Q: A glutamate sits on a strand of this target, beside a short helix. The protein is a multi-ubiquitin domain-containing protein from Actinomycetes, and the binder is a nanobody.

The target sequence is: MIHNPAAGEAVENQRPPRTITVSVNNQQVELPEHRVTGLEIKQAAIAQGVHLQPNFQLSLKRGNRYEVIGDNDTIAVHPNQEFLAVAPDDNS

The starting nanobody is: EVQLLESGGGEVQPGGSLRLSCAASGFDISSYIMSWYRQAPGKQREWVSVIQLSGSTKYAESVKGRFTISRDNAKNTLYLQMSSLRAEDTAVYYCTSIRFPVAGGGGGPQYWGQGTLVTVKP

In silico complex, binder last:
């Protein structure tokens, strides 16, 4: 006897949204997942019209502090988080 | 295998209209951020428009009011309706998508079509 019937999967209530809206350089950016890398945040922002380049440094604003987010750092994003992407200082 | 195939380009007079299509295969376009980019001769590629996962749309300032992005999820096809075309709209137009998660790599969208040429004759 090896039958394992799956539980019902018909859920009529709202699921959590697949998208999370954050701010990047004061512009709204929809992210497709709750867990994303710093590079993914920048790529989504670029695709949604934010003027930045992939080599910009991304930071998460927490009050009056900033936390640098590396391209390969995976973070959990929440609605209305504020990110800044700033050009690296090697172009002077 | 992900594929994006643009069509609908051609020659048009100033003030004319074209509709570009991008047929997608290997994925469901409703699950991805879909965009149009363009590249004029001798210029860098520039972002033109996006349809977000929510269905909301955004446009580059240079095309607002003239271009409309849309999608038909049943046909798995992205569209760009272009009207009031100008000489500066002459470019190769690319359909693009971003798939998540992204495991490192270059900037911008991961998948690009081959492009379709739009020429606005002077």
């Amino acid at each position: 006897m090896i039958h394992n019937p799956a539980a019902g999967e018909a859920v009529e209530n709202q699921r959590p949204p697949r998208t999370i809206t954050v701010s990047v350089n004061n512009q709204q950016v929809e992210l497709p997942e709750h867990r994303v890398t710093g590079l993914e945040i920048k790529q989504a922002a670029i695709a949604q019209g934010v003027h930045l380049q992939p080599n910009f440094q991304l930071s998460l604003k927490r009050g009056n502090r900033y936390e640098v987010i590396g391209d390969n750092d995976t973070i959990a994003v929440h609605p209305n988080q504020e990110f800044l992407a700033v050009a690296p200082d090697d172009n002077s | 295998e992900v594929q994006l195939l643009e069509s609908g380009g051609g020659e048009v007079q100033p003030g004319g209209s074209l509709r570009l299509s991008c047929a997608a295969s290997g994925f469901d376009i409703s699950s991805y951020i879909m965009s149009w980019y363009r590249q004029a001769p001798g210029k860098q590629r520039e972002w033109v428009s996006v349809i977000q996962l929510s269905g909301s749309t955004k446009y580059a300032e240079s095309v607002k009011g003239r271009f409309t992005i849309s999608r038909d999820n049943a046909k798995n096809t992205l569209y760009l309706q272009m009207s009031s075309l100008r000489a500066e709209d002459t470019a190769v137009y690319y359909c693009t998508s971003i798939r998540f998660p992204v495991a490192g790599g270059g900037g911008g969208p991961q998948y690009w079509g081959q492009g379709t040429l739009v020429t606005v004759k002077p």

How should I read the comparisons?

A: Every structure and binding effect here is computed rather than measured. Each variant carries swaps in the nanobody and is compared with the parent sequence, the best design so far. Numbering runs sequentially along each chain, not by an antibody scheme.

Q: How would binding shift if the nanobody took on S54->D in CDR2 and G104->N in CDR3?

A: It would likely weaken. The swaps add a negative charge and replace a flexible glycine, but neither design has a reliable modelled placement on the target, so contacts cannot explain the loss.

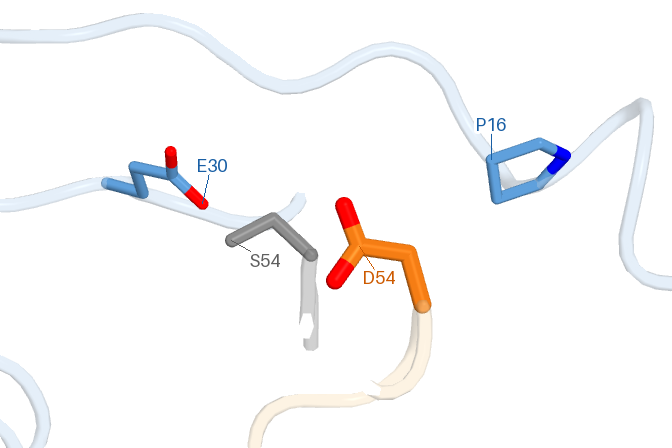
S54->D near target P16 and E30, with the old side chain gray, the new one orange and target residues blue. Each close-up shows one of several predicted models, with close polar atoms joined by dashes; the text follows the consensus of the predictions, so the two can differ.

Q: Would the V102->S variant, in CDR3, bind better or worse than the parent sequence?

A: Neither; it is predicted to be about the same. Trading a hydrophobic side chain for a small polar one leaves the binding mode uncertain, and V102 stays.

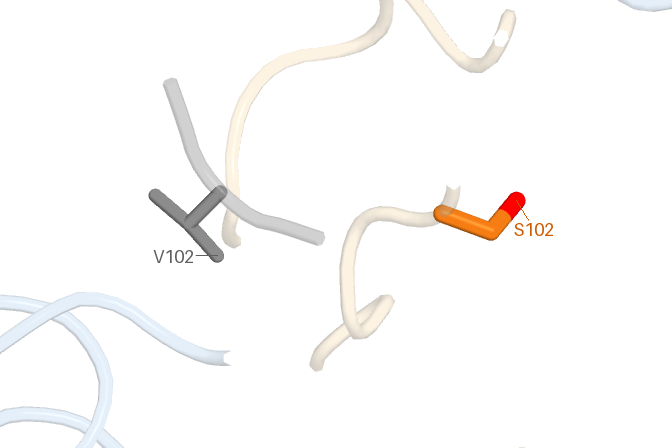
V102->S, with the binders superimposed and no target residue close enough to draw.

Q: Before I order Q52->D in CDR2 with G108->D in CDR3, does the pair hurt binding?

A: Yes, predicted binding suffers. Two more carboxylates might be unwelcome on an acidic target, but without a dependable pose that is only a guess.

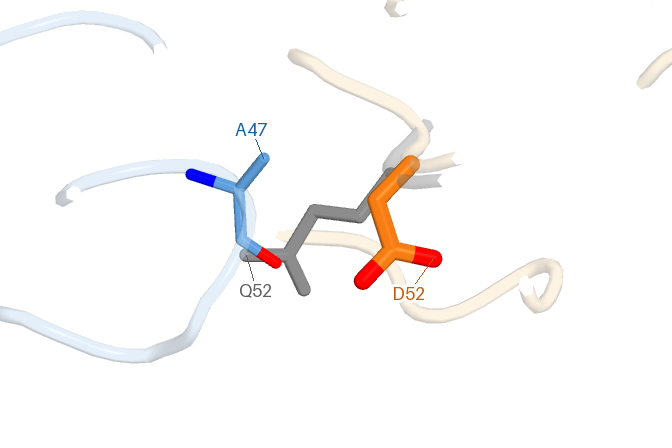
Q52->D near target A47, with the binders superimposed.

Q: Would S35->Q, L53->Y, S54->Y and G106->Y together help or hurt the interaction?

A: Hurt, by the prediction. All three loops gain bulk, yet the nanobody still finds no clear seat, and no single swap can be blamed.

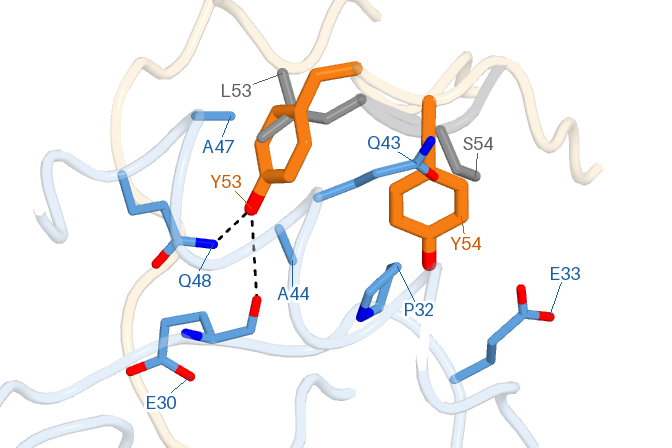
L53->Y and S54->Y on superimposed binders, with target residues including E30, P32, A44 and Q48.

Q: Would L53->A alone, in CDR2, make a stronger or a weaker candidate?

A: Weaker, the prediction suggests. That hints at a use for leucine's larger hydrophobic side chain, though neither structure is certain enough to show a partner for it.

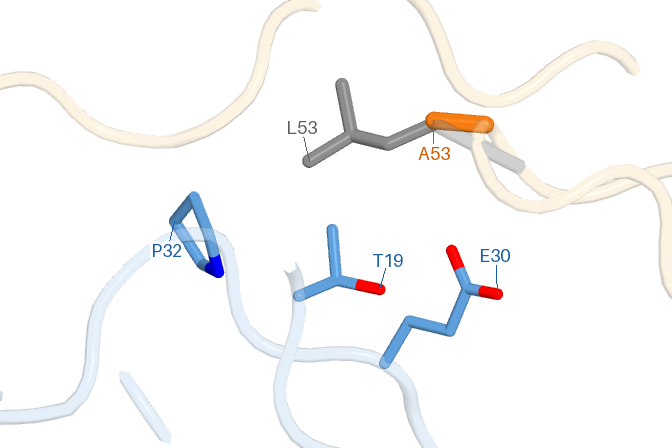
L53->A beside target T19, E30 and P32.

Q: How would binding shift with G108->A in CDR3?

A: It would probably strengthen. The nanobody now has a credible pose, with a backbone hydrogen bond between A108 and Q43 on the target's helix. Alanine allows fewer conformations than glycine, so it may steady this glycine-rich loop. This variant becomes the parent sequence.

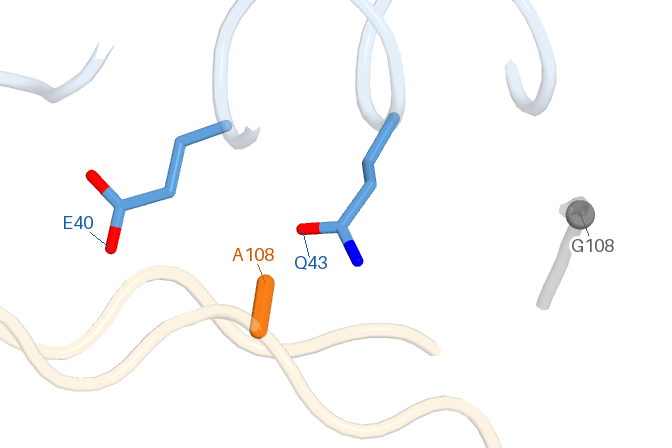
G108->A near target E40 and Q43, with the binders superimposed.

Q: Would I33->V in CDR1 plus A108->S bind better or worse than that parent?

A: Worse, as modelled. I33 rests against target A44, whereas the shorter valine only grazes target A47. S108 keeps the backbone bond to target Q43 and adds a hydrogen bond to E40, and nanobody V50 gains contact with target A47. Perhaps the lost packing outweighs these gains, but the swaps are not separated.

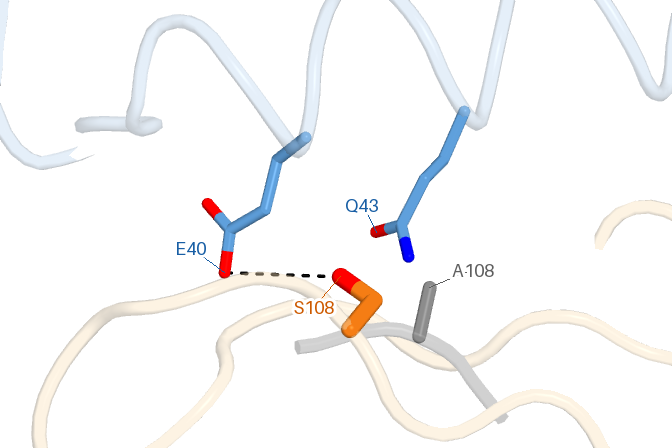
A108->S beside target E40 and Q43.

Q: Does combining Q52->Y with V102->S hurt binding?

A: Yes, predicted binding suffers badly, and the pose is no longer trustworthy. In the parent, Q52 lies against target E30 and Q48 and hydrogen-bonds to the latter, while V102 only brushes target H34. Since V102->S is neutral in the starting sequence, the likelier cause is a tyrosine too large for its space.

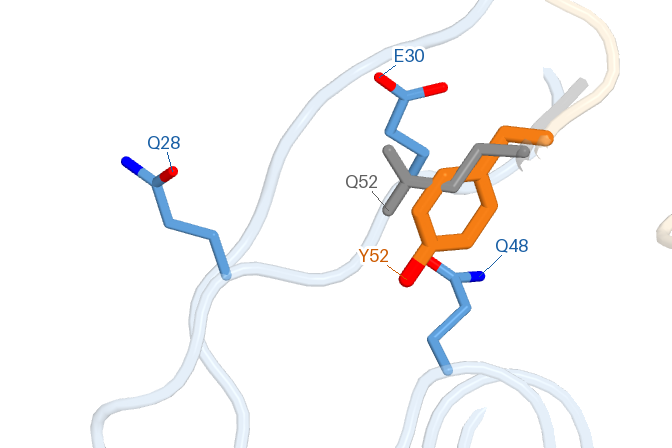
Q52->Y on superimposed binders, beside target Q28, E30 and Q48.

Q: Would S30->Y in CDR1 help or hurt?

A: It is expected to hurt. Serine just reaches target P17, while tyrosine finds no lasting partner. Nanobody L53 gains a backbone hydrogen bond to target E30, so the contacts do not readily explain the decline.

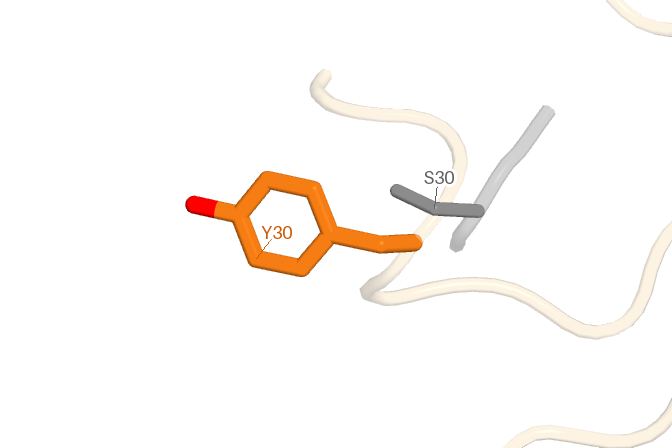
S30->Y, with no target residue near enough to draw.

Q: Is a variant with Q52->T and L53->R a stronger or a weaker candidate?

A: Weaker, it seems from the prediction. L53 sits against target T19 and P32; arginine keeps P32 and forms a salt bridge with target E33. T52 retains only a faint touch on target Q48. The pose shifts, costing nanobody S54 its backbone bond to target E30 and K58 its bond to the backbone of target Q48. The salt bridge may come at the price of CDR2's alignment.

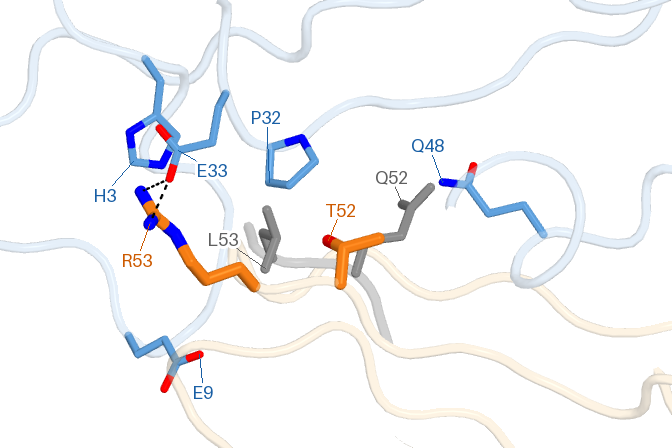
L53->R and Q52->T on superimposed binders, with target residues including P32, E33 and Q48.

Q: What happens to binding with I33->T, S35->T, S54->V and F100->L?

A: It would likely weaken sharply, with no convincing pose left. All four original residues engage the target: I33 meets A44, S35 hydrogen-bonds to the backbone of A47, S54 bonds to E30, and F100 in CDR3 nestles among L31, P32, E40 and A44. With packing and polar contacts disturbed together, the blame cannot be divided.

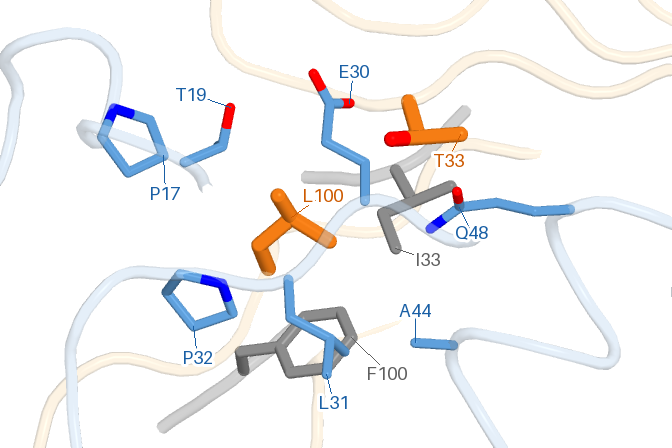
F100->L and I33->T, with target residues including L31, P32 and A44.

Q: Would S31->D in CDR1, with I98->L, P101->S and A103->G in CDR3, bind better or worse than the parent sequence?

A: Better, as computed. P101 only skims target H34 and E40, whereas serine hydrogen-bonds to E40 through both backbone and side chain. That suits a carboxylate, since serine offers an amide hydrogen and a hydroxyl that proline lacks. Residue 98 moves its packing from target A47 to Q43, G103 lightly meets target R35 and T74, and nanobody G106 gains backbone bonds to target T37 and N72. Residue 31 has no stable contact either way. The gain belongs to the set, and all four swaps carry forward.

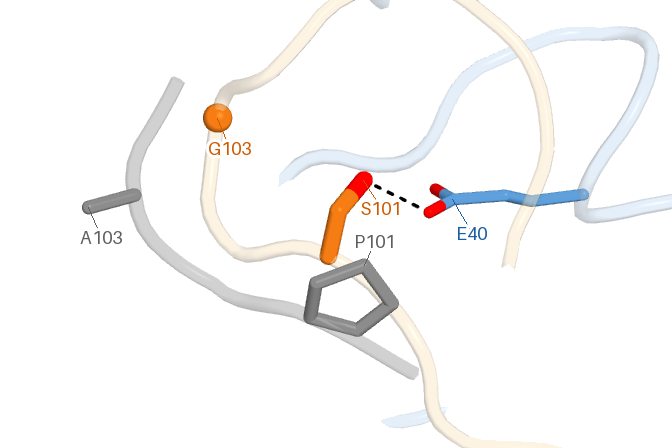
P101->S and A103->G, with target E40.

Q: Before I order Q52->T with P109->T in CDR3, does that hurt binding?

A: No, it is actually predicted to help. T52 keeps glutamine's packing against target E30 and Q48 and adds a hydrogen bond to E30, while nanobody I33 regains contact with target A44. Residue 109 has no steady partner before or after, though it could affect loop shape. Threonine's short reach seems to fit here, which casts suspicion on L53->R in the earlier pairing, although the backgrounds differ. Both swaps join the parent sequence.

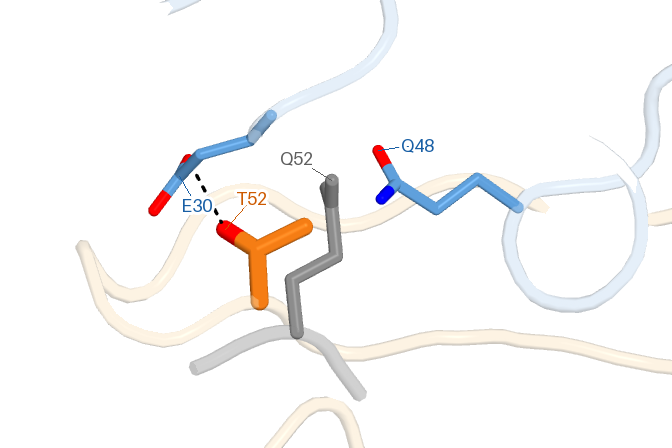
Q52->T beside target E30 and Q48.

Q: Would S30->F with F100->L help or hurt the interaction?

A: Hurt, according to the prediction. F30 gains packing against target P17, but L100 no longer reaches target L31 and V36 as the phenylalanine does. Nanobody I33 and L98 also lose their hold on target A44. Leucine probably underfills the hydrophobic patch that the ring covers.

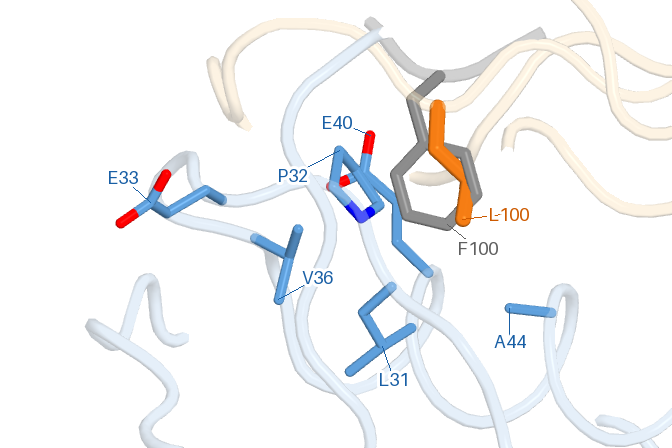
F100->L among target L31, P32, E33, V36, E40 and A44.

Q: Would F100->L paired with L53->Q be a stronger or a weaker candidate?

A: Much weaker, as modelled. L100 again misses target L31 and V36. Q53 keeps target T19 but gives up leucine's contact with P32 and its backbone bond to E30. Nanobody L98 also loses target A44, and G106 its bond to target T37. Thinning the hydrophobic cover around target P32 from two loops at once may explain the size of the drop.

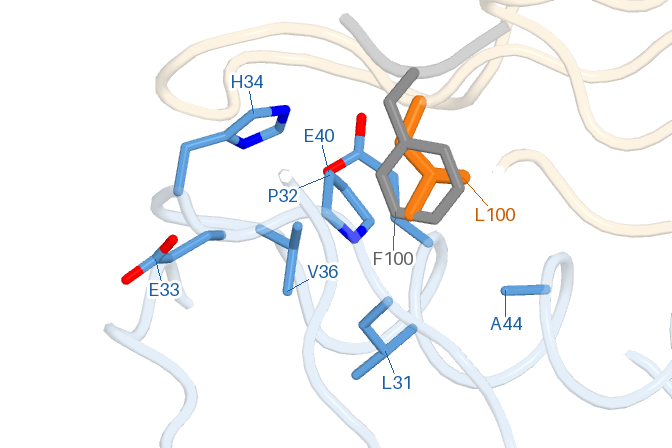
F100->L, with target residues including L31, P32, H34 and V36.

Q: How would binding shift with just L98->I, back to the starting residue?

A: It would likely weaken a great deal. Leucine lies against target Q43 and A44, while isoleucine keeps only Q43. Nanobody I33 loses target A44 too, and F100 loses target V36. The two side chains are isomers, so shape is the apparent cause: branching next to the backbone may disturb the neighbouring packing.

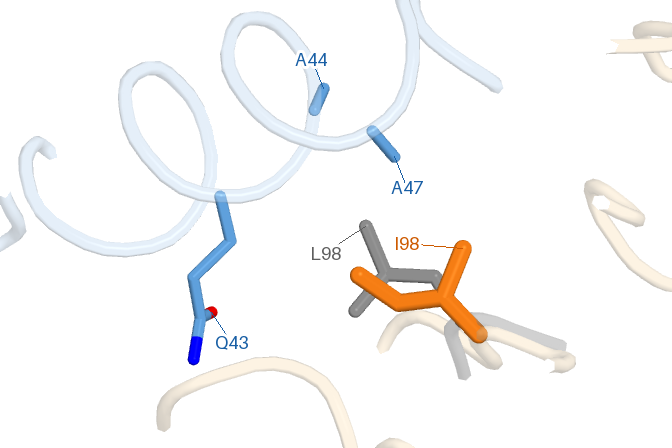
L98->I beside target Q43, A44 and A47.

Q: Would a variant with I33->V, T52->L, G107->T and A108->S bind better or worse?

A: Far worse, by the prediction, and its placement becomes unreliable. In the parent, I33 contacts target A44, T52 bonds to target E30, G107 skims target T37, L39, E40 and Q43, and A108 makes its backbone bond to Q43. Losing the hydroxyl at 52 or crowding the helix at 107 could each matter, and the other two swaps already fare poorly as a pair.

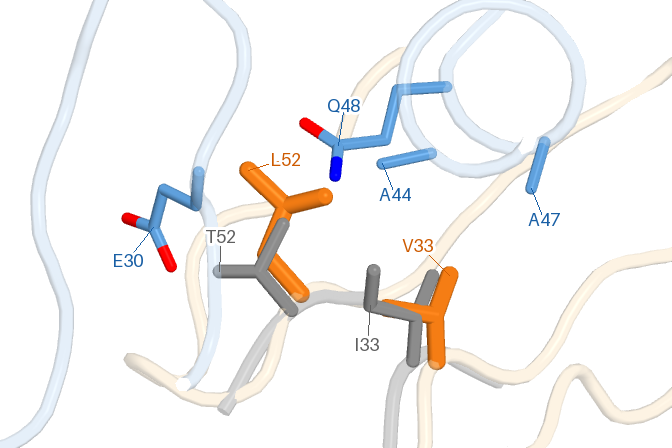
T52->L and I33->V, with target E30, A44, A47 and Q48.

Q: Does S54->K together with G104->L hurt binding?

A: Yes, binding is expected to suffer. Lysine keeps the backbone bond to target E30, but merely leans on that glutamate where serine makes a side-chain hydrogen bond. No salt bridge appears despite the opposite charges. Residue 104 has no lasting contact in either form, and nanobody I33 loses target A44. The missing hydroxyl is a plausible cause, though a less flexible CDR3 could contribute.

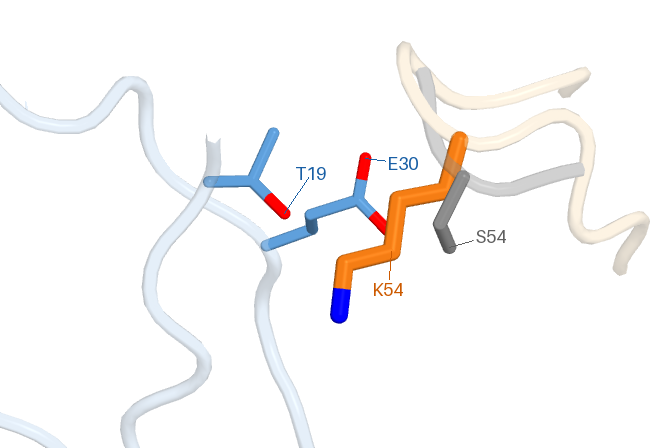
S54->K beside target T19 and E30.

Q: Which design comes out best overall?

A: The one carrying S31->D, Q52->T, I98->L, P101->S, A103->G, G108->A and P109->T. It is predicted to bind far better than the starting nanobody, with a well-defined modelled interface.

Its sequence is: EVQLLESGGGEVQPGGSLRLSCAASGFDISDYIMSWYRQAPGKQREWVSVITLSGSTKYAESVKGRFTISRDNAKNTLYLQMSSLRAEDTAVYYCTSLRFSVGGGGGATQYWGQGTLVTVKP

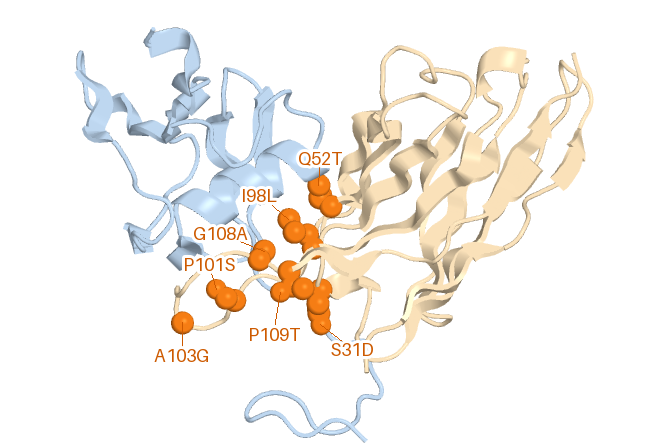
The whole final complex, with the target pale blue, the nanobody pale orange and side chains that differ from the start as orange spheres.

Q: What does this target want from a binder?

A: The predictions favor a closely fitted hydrophobic centre. An aromatic F100 spans target L31, P32, V36, E40 and A44, with L98 against target Q43 and A44, I33 on A44, and L53 over target T19 and P32.

On either side, they favor small hydroxyl residues facing glutamates: T52 and S54 at E30, the glutamate on the target's strand, and S101 at target E40. Backbone bonds tie G106 and A108 to target T37 and Q43, with alanine preferred over glycine at 108. At the end of the helix, nanobody S35 and framework W47 bond to the backbone of target A47, W47 and V50 rest on target Q48, and K58 reaches the backbone of target Q28 and Q48. Those last three nanobody positions are never varied, so their preferences are unknown.

The clearest things to avoid are isoleucine at 98, alanine at 53 and tyrosine at 30, each unfavorable alone. Combined swaps also argue against shrinking F100 or I33, making 53 polar, and putting bulky or charged residues at 52 or 54. Even beside the target's glutamates, the predictions favor designs with short hydrogen-bond donors over those with an added lysine or arginine.